Engineer: The target is a YbgC/FadM family acyl-CoA thioesterase from Pseudomonadota, and the design is a 63-residue minibinder.

Target: MHKNFFHNVKVYYEDTDAGGIVYYANYLKFLERARTEALVTLGFNNKKIKNDFEAQIIVKSCNIEYKISAHLEDELTIRSFVKSITKTSFFMNQFIKRGEDLIVEAKVHLVFVNKEGKPMKIPDTLFQDFKPYFCDTIKL

Starting binder: MGHIRVDIAVYEDDDGDYVARIVMREGKREVIMFVIFERDEFTAENFVERVSKALKEEMEASR

Modelled complex:
């Protein structure tokens, strides 16, 4: 069993095209905000990770399926969970919903990297804080 | 039937730069885009901003 992170987004004019639908690119931003807020829930943030570990979390790969469109002033909920974690990276599944409607489904491979952009070990404190949010068995 | 799918993969090229290869698919239509980051530009912040910009520009051009 795993715990979920939740993040809410309201769609504004700046998020939509001339036809009133959200630009597909902006869903990337919504997904990233949700991941940042997940760190905040754990007592971290990108600044703290940079300062404390001289590191950052980057996207190594991402698969995004755009199921249906979101529109101006829609209220969206992004559900995120950690599918698996390794020594240097973690895999998150993310879902954007409007009520019962699935808008976007994403699978994201995230890697902990040093100042040179090379993979590094996830700090033990951060790894332990993510542990309750794992979906399945941890593979090291 | 025109669900849009986007696959992004990041790799280091032979020059030591980082490249985000973006593949966007809608039905039989496929577009491949590359965003190149010099080593000192490859950050989480720049990744989201520049990849989002490339996708936005492609979506606007295809209308």

Where does the binder sit?

Analyst: Its first strand pairs with the target strand running from Lys60 to Tyr66, while its helix lies across target Tyr23, Tyr24, Leu28 and their neighbours. Every binding verdict here is computed from predicted structures, and nothing is measured.

Engineer: Binder Asp7, on the pairing strand, hydrogen-bonds to target Asn63, and binder loop residue Thr43 grazes target Gln56. Tighter or looser after D7W+T43Y?

Analyst: Far looser, by prediction, so the start remains the incumbent, our best design so far. The mutant has no reliable placement. Either large ring might be hard to accommodate.

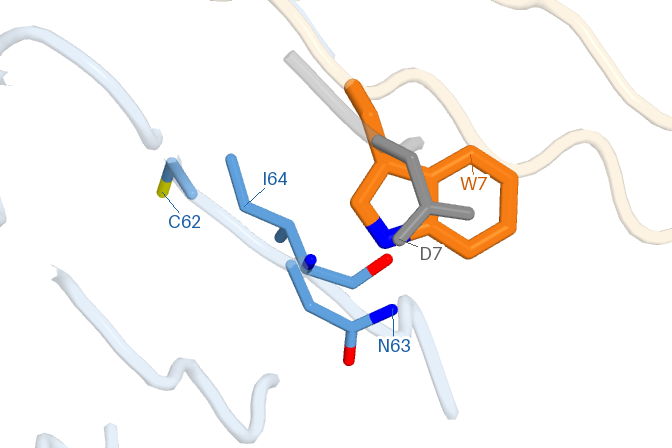
D7W laid onto the earlier pose, with the old side chain gray, the new one orange, and target Cys62, Asn63 and Ile64 blue. Dashes in these pictures mark polar contacts in a single prediction; the text counts only contacts that most of the models share.

Engineer: Binder strand residue Arg5 forms a salt bridge with target Glu65, and binder helix residue Phe47 rests on target Val59. How well does R5Y+F47M bind?

Analyst: About as well as before in the predictions, so the incumbent stays. Tyrosine hydrogen-bonds to Glu65 and methionine still covers Val59, so each plausibly fills the old role.

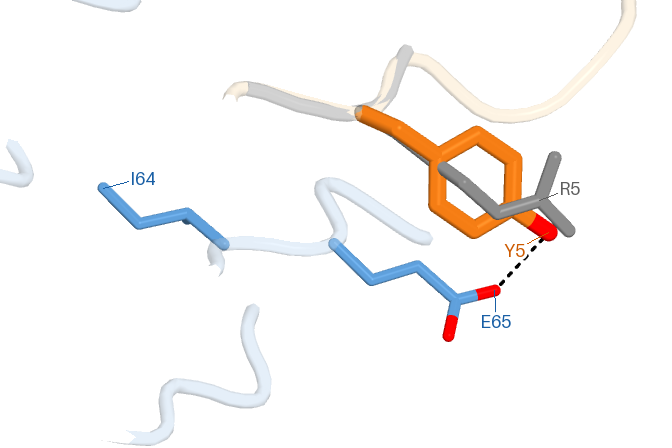
R5Y beside target Ile64 and Glu65.

Engineer: D7L+V48K changes Asp7 again, along with binder helix residue Val48, which lies against target Lys29 and Glu32. Does it hurt or help?

Analyst: It is predicted to hurt, and is dropped. No dependable pose emerges. The new lysine might be repelled by Lys29, but its effect can't be separated from the leucine's.

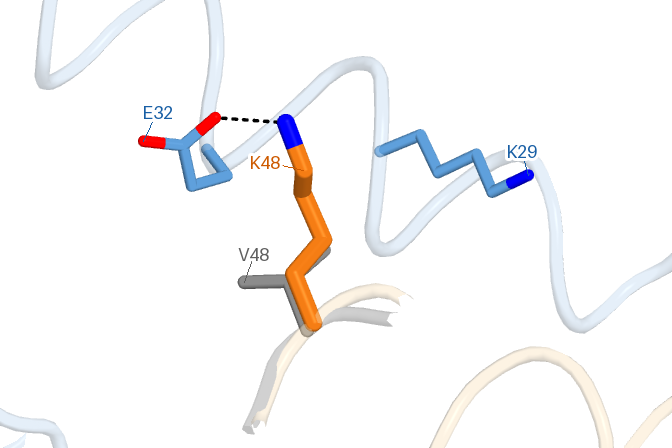
V48K beside target Lys29 and Glu32.

Engineer: Binder loop residue Phe42 sits on target Ile58, its backbone hydrogen-bonded to target Gln56. Is F42Y tighter or looser?

Analyst: Much looser as modelled, with no trustworthy pose, so phenylalanine stays. Only a hydroxyl is added, which suggests that the ring's surroundings lack room or a polar partner for it.

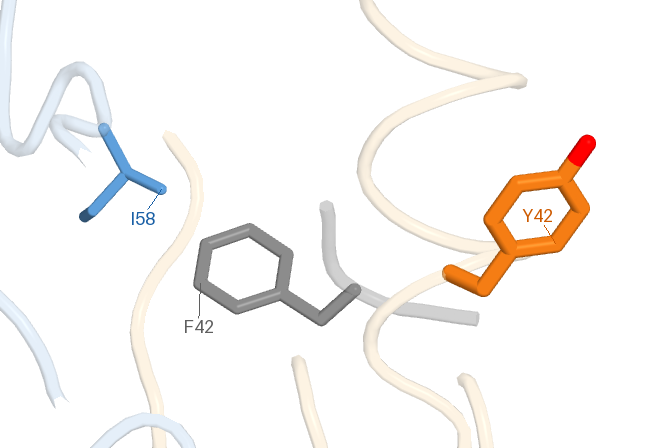
F42Y laid onto the earlier pose, beside target Ile58.

Engineer: Binder Ile8 meets target Cys62 through both backbone and side chain, while Thr43 only brushes the target. How well does I8V+T43N bind?

Analyst: Predicted binding is about the same, and neither mutation is kept. Valine preserves the Cys62 contacts, so a smaller branched side chain seems adequate, though binder Phe42 loses its hydrogen bond.

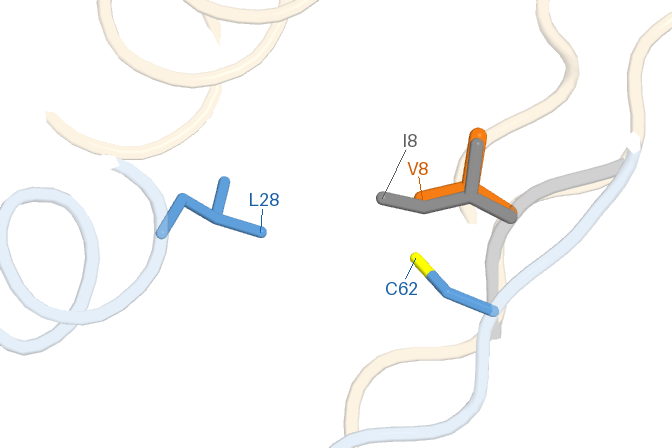
I8V beside target Leu28 and Cys62.

Engineer: Binder loop residue Arg39 lies near the like charge of target Lys118, and binder helix residue Leu55 touches target Ala25 and Leu28. Does R39Y+L55I hurt or help?

Analyst: It hurts badly in the predictions and is discarded. The placement is too uncertain to show why. Any relief of charge repulsion is apparently outweighed.

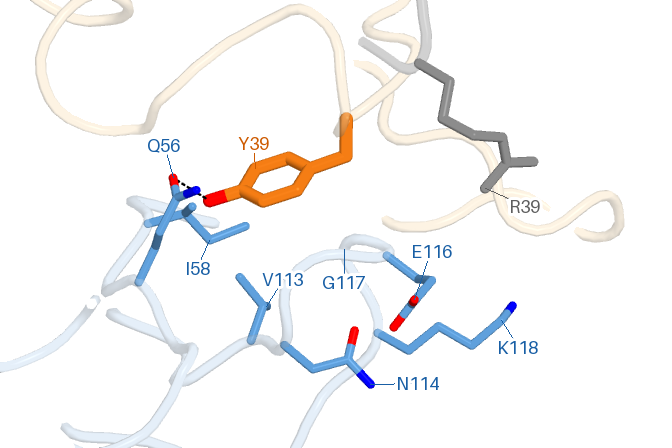
R39Y among target Gln56, Ile58, Glu116 and Lys118.

Engineer: Ala44, in the binder helix, has a backbone hydrogen bond to target Gln56. Tighter or looser after A44Q?

Analyst: Tighter, as computed, and this becomes the incumbent. Glutamine lies against target Glu32 and Val59 and hydrogen-bonds to target Arg35 and the Ile57 backbone. Reaching polar partners that alanine cannot probably explains the gain, even as binder Leu55 eases away from the target.

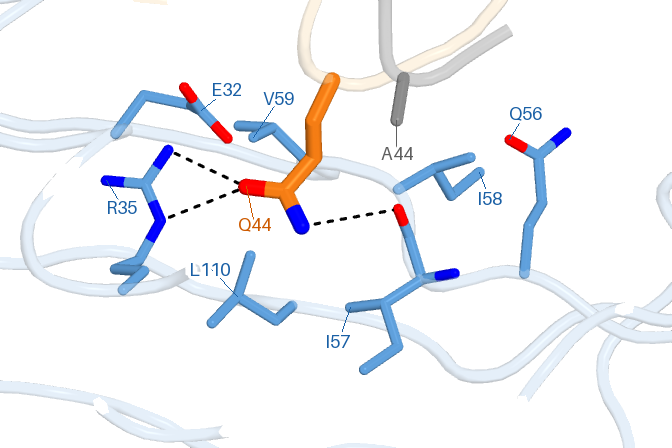
A44Q among target Glu32, Arg35, Ile57 and Val59.

Engineer: Binder Val6 pairs with target Ile64 and touches Tyr66. Tyr18, on the binder's second strand, hydrogen-bonds to the backbone of target Gly117. How well does V6F+Y18W bind?

Analyst: Less well, by prediction, so it is set aside. Phenylalanine keeps valine's contacts and adds target Tyr24, but tryptophan loses the Gly117 bond. Either that loss or crowding by the phenylalanine could be responsible.

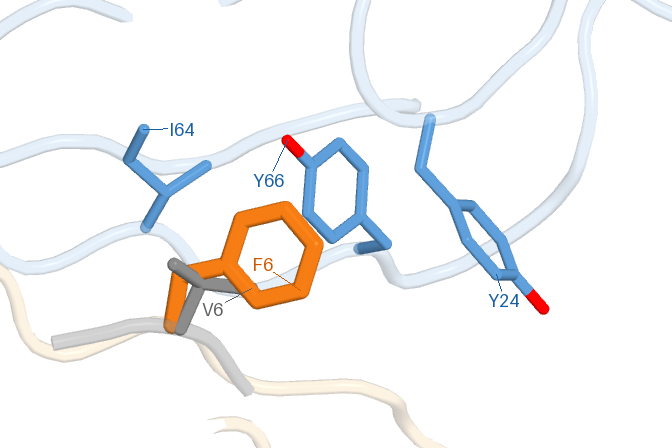
V6F beside target Tyr24, Ile64 and Tyr66.

Engineer: Binder Leu55 now only skims target Ala25 and Leu28. Does L55R hurt or help?

Analyst: It hurts predicted binding, and leucine stays. Arginine reaches target Tyr24 and Tyr66 and hydrogen-bonds to the latter, but partly burying a charge in this hydrophobic patch may cost more than those contacts return.

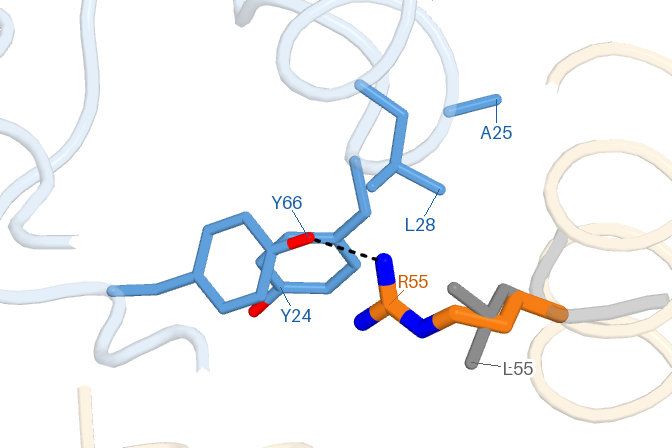
L55R among target Tyr24, Ala25, Leu28 and Tyr66.

Engineer: Binder strand residue Ala9 hardly reaches target Lys60 and Ser61. Binder helix residue Ser52 touches target Ala25 and hydrogen-bonds to its backbone. Tighter or looser with A9E+S52G?

Analyst: Tighter in the model, and both carry forward. Glutamate forms a salt bridge with Lys60, while glycine has only faint contact with target Ala25 and Leu28. The charge pair may help, or the helix may settle better without a side chain there.

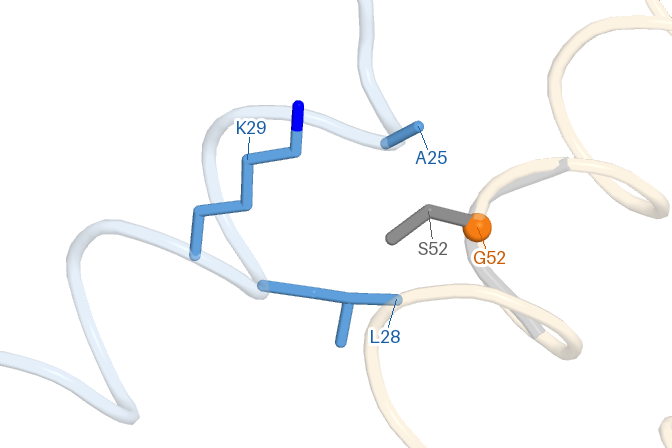
S52G beside target Ala25, Leu28 and Lys29.

Engineer: Binder Ile4 pairs with target Tyr66 and leans on both it and Tyr24. Met59, late in the binder helix, also touches Tyr24. How well does I4V+M59Q bind?

Analyst: Better than before, the predictions say, making it the incumbent. Valine keeps isoleucine's contacts. Glutamine lies against target Tyr23 and Tyr24 and hydrogen-bonds to the Tyr24 backbone. Binder Met24 and Glu60 also gain contacts with these tyrosines, so a better fit around them is plausible, though neither mutation can take sole credit.

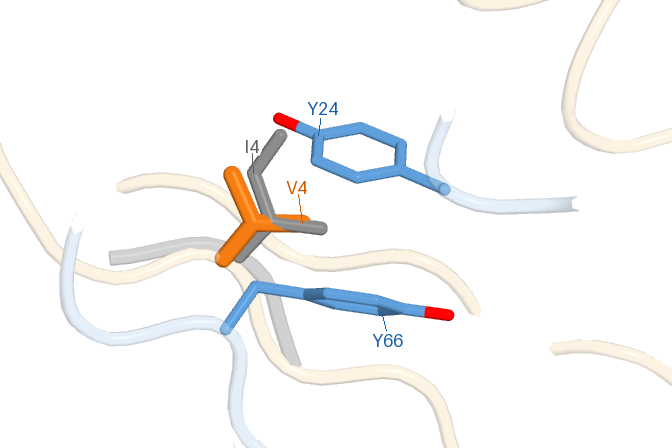
I4V beside target Tyr24 and Tyr66.

Engineer: Binder Asp7 still hydrogen-bonds to target Asn63, and Ile36, on the binder's third strand, has no lasting target contact. Does D7V+I36H hurt or help?

Analyst: It is predicted to help, and both join the incumbent. Neither new residue does much at the interface, but binder Arg5 gains a hydrogen bond to Asn63 and regains its salt bridge with target Glu65. Valine's preference for strands may steady the pairing, though the histidine could also matter.

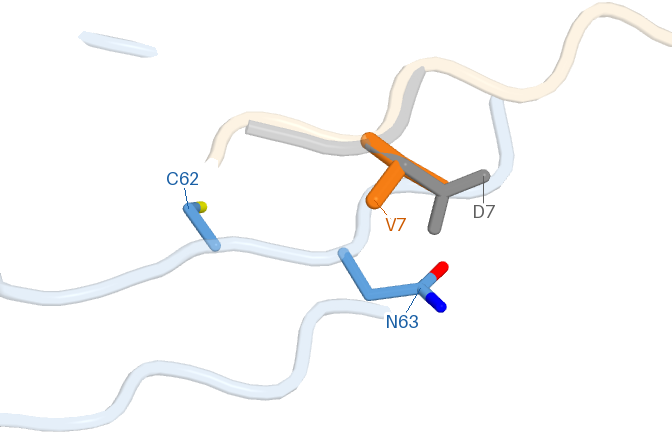
D7V beside target Cys62 and Asn63.

Engineer: In the binder helix, Gly52 grazes target Ala25 and Leu28, and Glu60 touches and hydrogen-bonds to target Tyr23. Tighter or looser after G52K+E60D?

Analyst: Far looser, as computed, so neither is kept. Lysine presses on target Ala25 and Asn26, close to the positive Lys29, and the shorter aspartate scarcely reaches Tyr23. Repulsion and the lost hydrogen bond may both contribute.

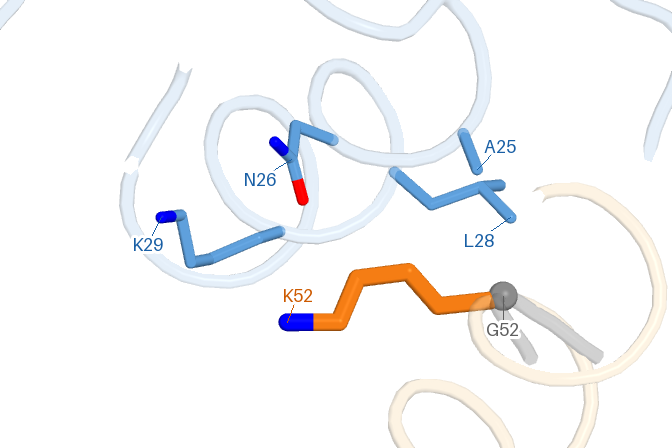
G52K among target Ala25, Asn26, Leu28 and Lys29.

Engineer: In the incumbent, binder Leu55 is back against target Leu28. How well does L55W bind?

Analyst: Less well in the predictions, so leucine remains. Tryptophan spreads over target Tyr24, Ala25, Leu28 and Tyr66, while binder Arg5 loses its bond to target Asn63. The bulk may disturb the neighbouring strand pairing, so more contact need not mean a better fit.

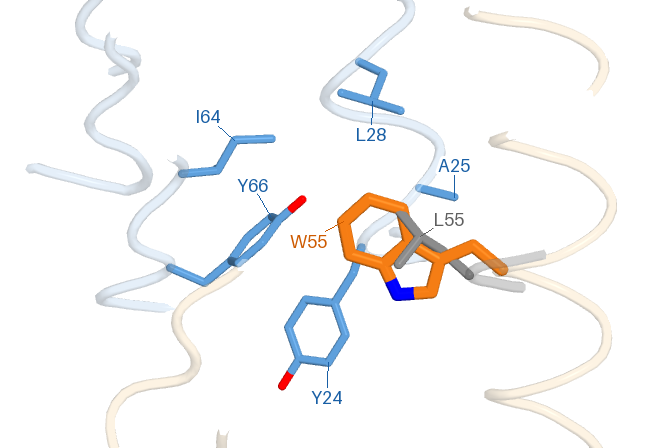
L55W among target Tyr24, Ala25, Leu28, Ile64 and Tyr66.

Engineer: Binder Arg39 now hydrogen-bonds to the backbone of target Glu116, and its loop neighbour Asp40 has no consistent target partner. Does R39Q+D40E hurt or help?

Analyst: Neither, by prediction, and the incumbent stands. Glutamine keeps the backbone bond, which suggests that arginine's charge is dispensable. A salt bridge from binder Glu12 to target Lys118 appears without evident benefit.

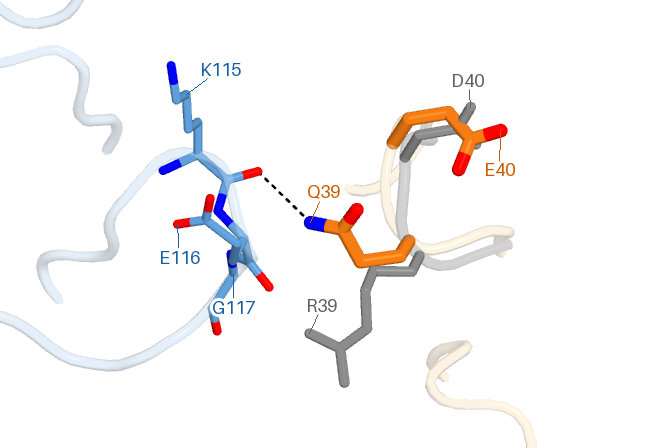
R39Q+D40E beside target Lys115, Glu116 and Gly117.

Engineer: V7N+R39Q combines that same Arg39 mutation with one at binder Val7, which lightly touches target Cys62 and Asn63. Tighter or looser?

Analyst: Neither, really, as modelled, so it isn't adopted. Glutamine again holds target Glu116. Asparagine hydrogen-bonds to Asn63 while binder Arg5 lets go of it, possibly an even trade.

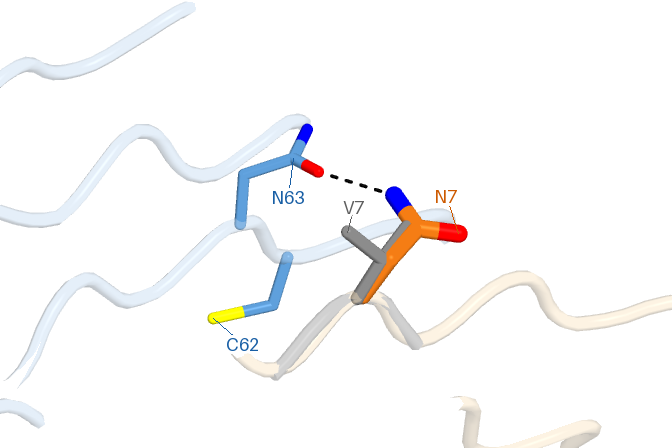
V7N beside target Cys62 and Asn63.

Engineer: Binder loop residue His3 rests on target Lys67, and Phe34, on the binder's third strand, makes no persistent target contact. How well does H3I+F34L bind?

Analyst: It is expected to bind about as well as the incumbent, which stays. Isoleucine only skims target Glu65 through Lys67, and binder Tyr18 loses its bond to target Gly117. The contacts don't explain why these losses go unpenalised.

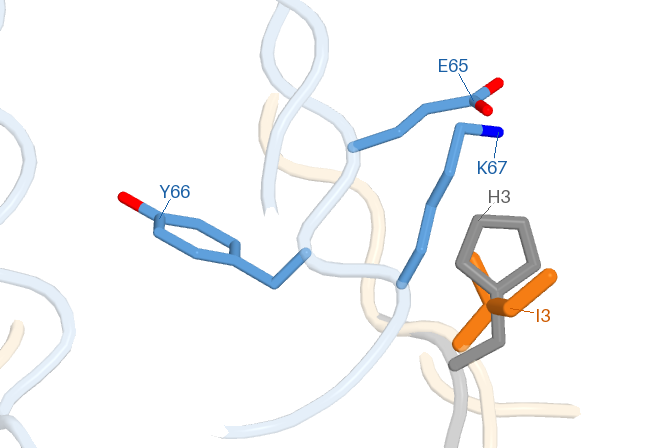
H3I beside target Glu65, Tyr66 and Lys67.

Engineer: Glu12, on the binder's first strand, has no stable target contact in the incumbent. Does E12Q hurt or help?

Analyst: Neither, in the predictions, so glutamate stays. Glutamine finds no partner either, and binder Arg39 loses its bond to target Glu116. Both the charge and that bond seem to matter little.

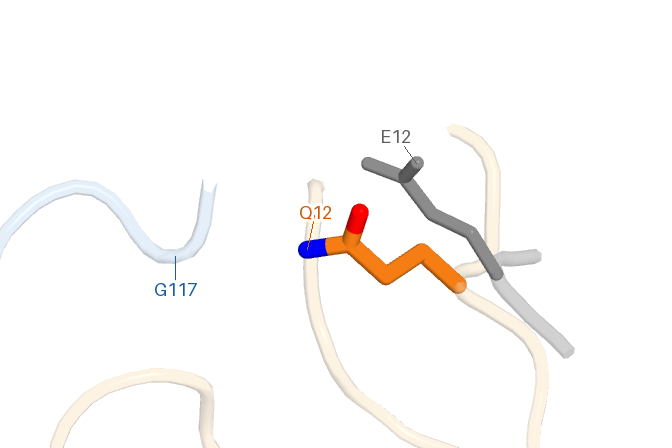
E12Q near target Gly117.

Engineer: Which design comes out best overall?

Analyst: The one carrying I4V+D7V+A9E+I36H+A44Q+S52G+M59Q. It is predicted to bind far better than the start, with a confidently modelled interface.

Its sequence: MGHVRVVIEVYEDDDGDYVARIVMREGKREVIMFVHFERDEFTQENFVERVGKALKEEQEASR

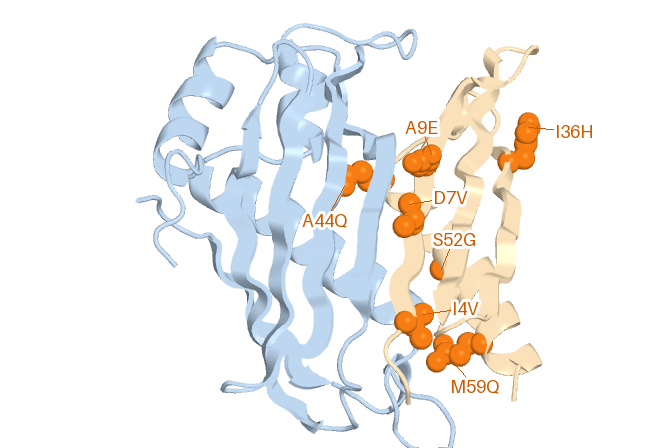
The final complex, with the target pale blue, the binder pale orange, and side chains that differ from the start as orange spheres.

Engineer: What does this target want from a binder?

Analyst: The predictions favor a strand whose positions 4, 6, 8 and 10 pair with the backbone of target Tyr66, Ile64, Cys62 and Lys60 and carry compact, branched hydrophobic side chains. Binder Arg5 adds polar contacts with target Asn63 and Glu65. Hydrophobic packing comes from binder Phe42 on target Ile58, binder Phe47 on target Val59, and binder Val48, Val51 and Leu55 around target Leu28.

Toward the ends of the binder helix, they favor polar side chains with reach: Gln44 for target Arg35 and the Ile57 backbone, and Gln59 and Glu60 for target Tyr23 and Tyr24. Only A44Q shows its benefit alone, since the other retained mutations arrive in pairs.

In the binder, they argue against tyrosine at 42 and against arginine or tryptophan at 55. Lysine at 48 or 52, near target Lys29, and a shorter side chain at 60 also look unfavorable, though that evidence comes only from paired mutations.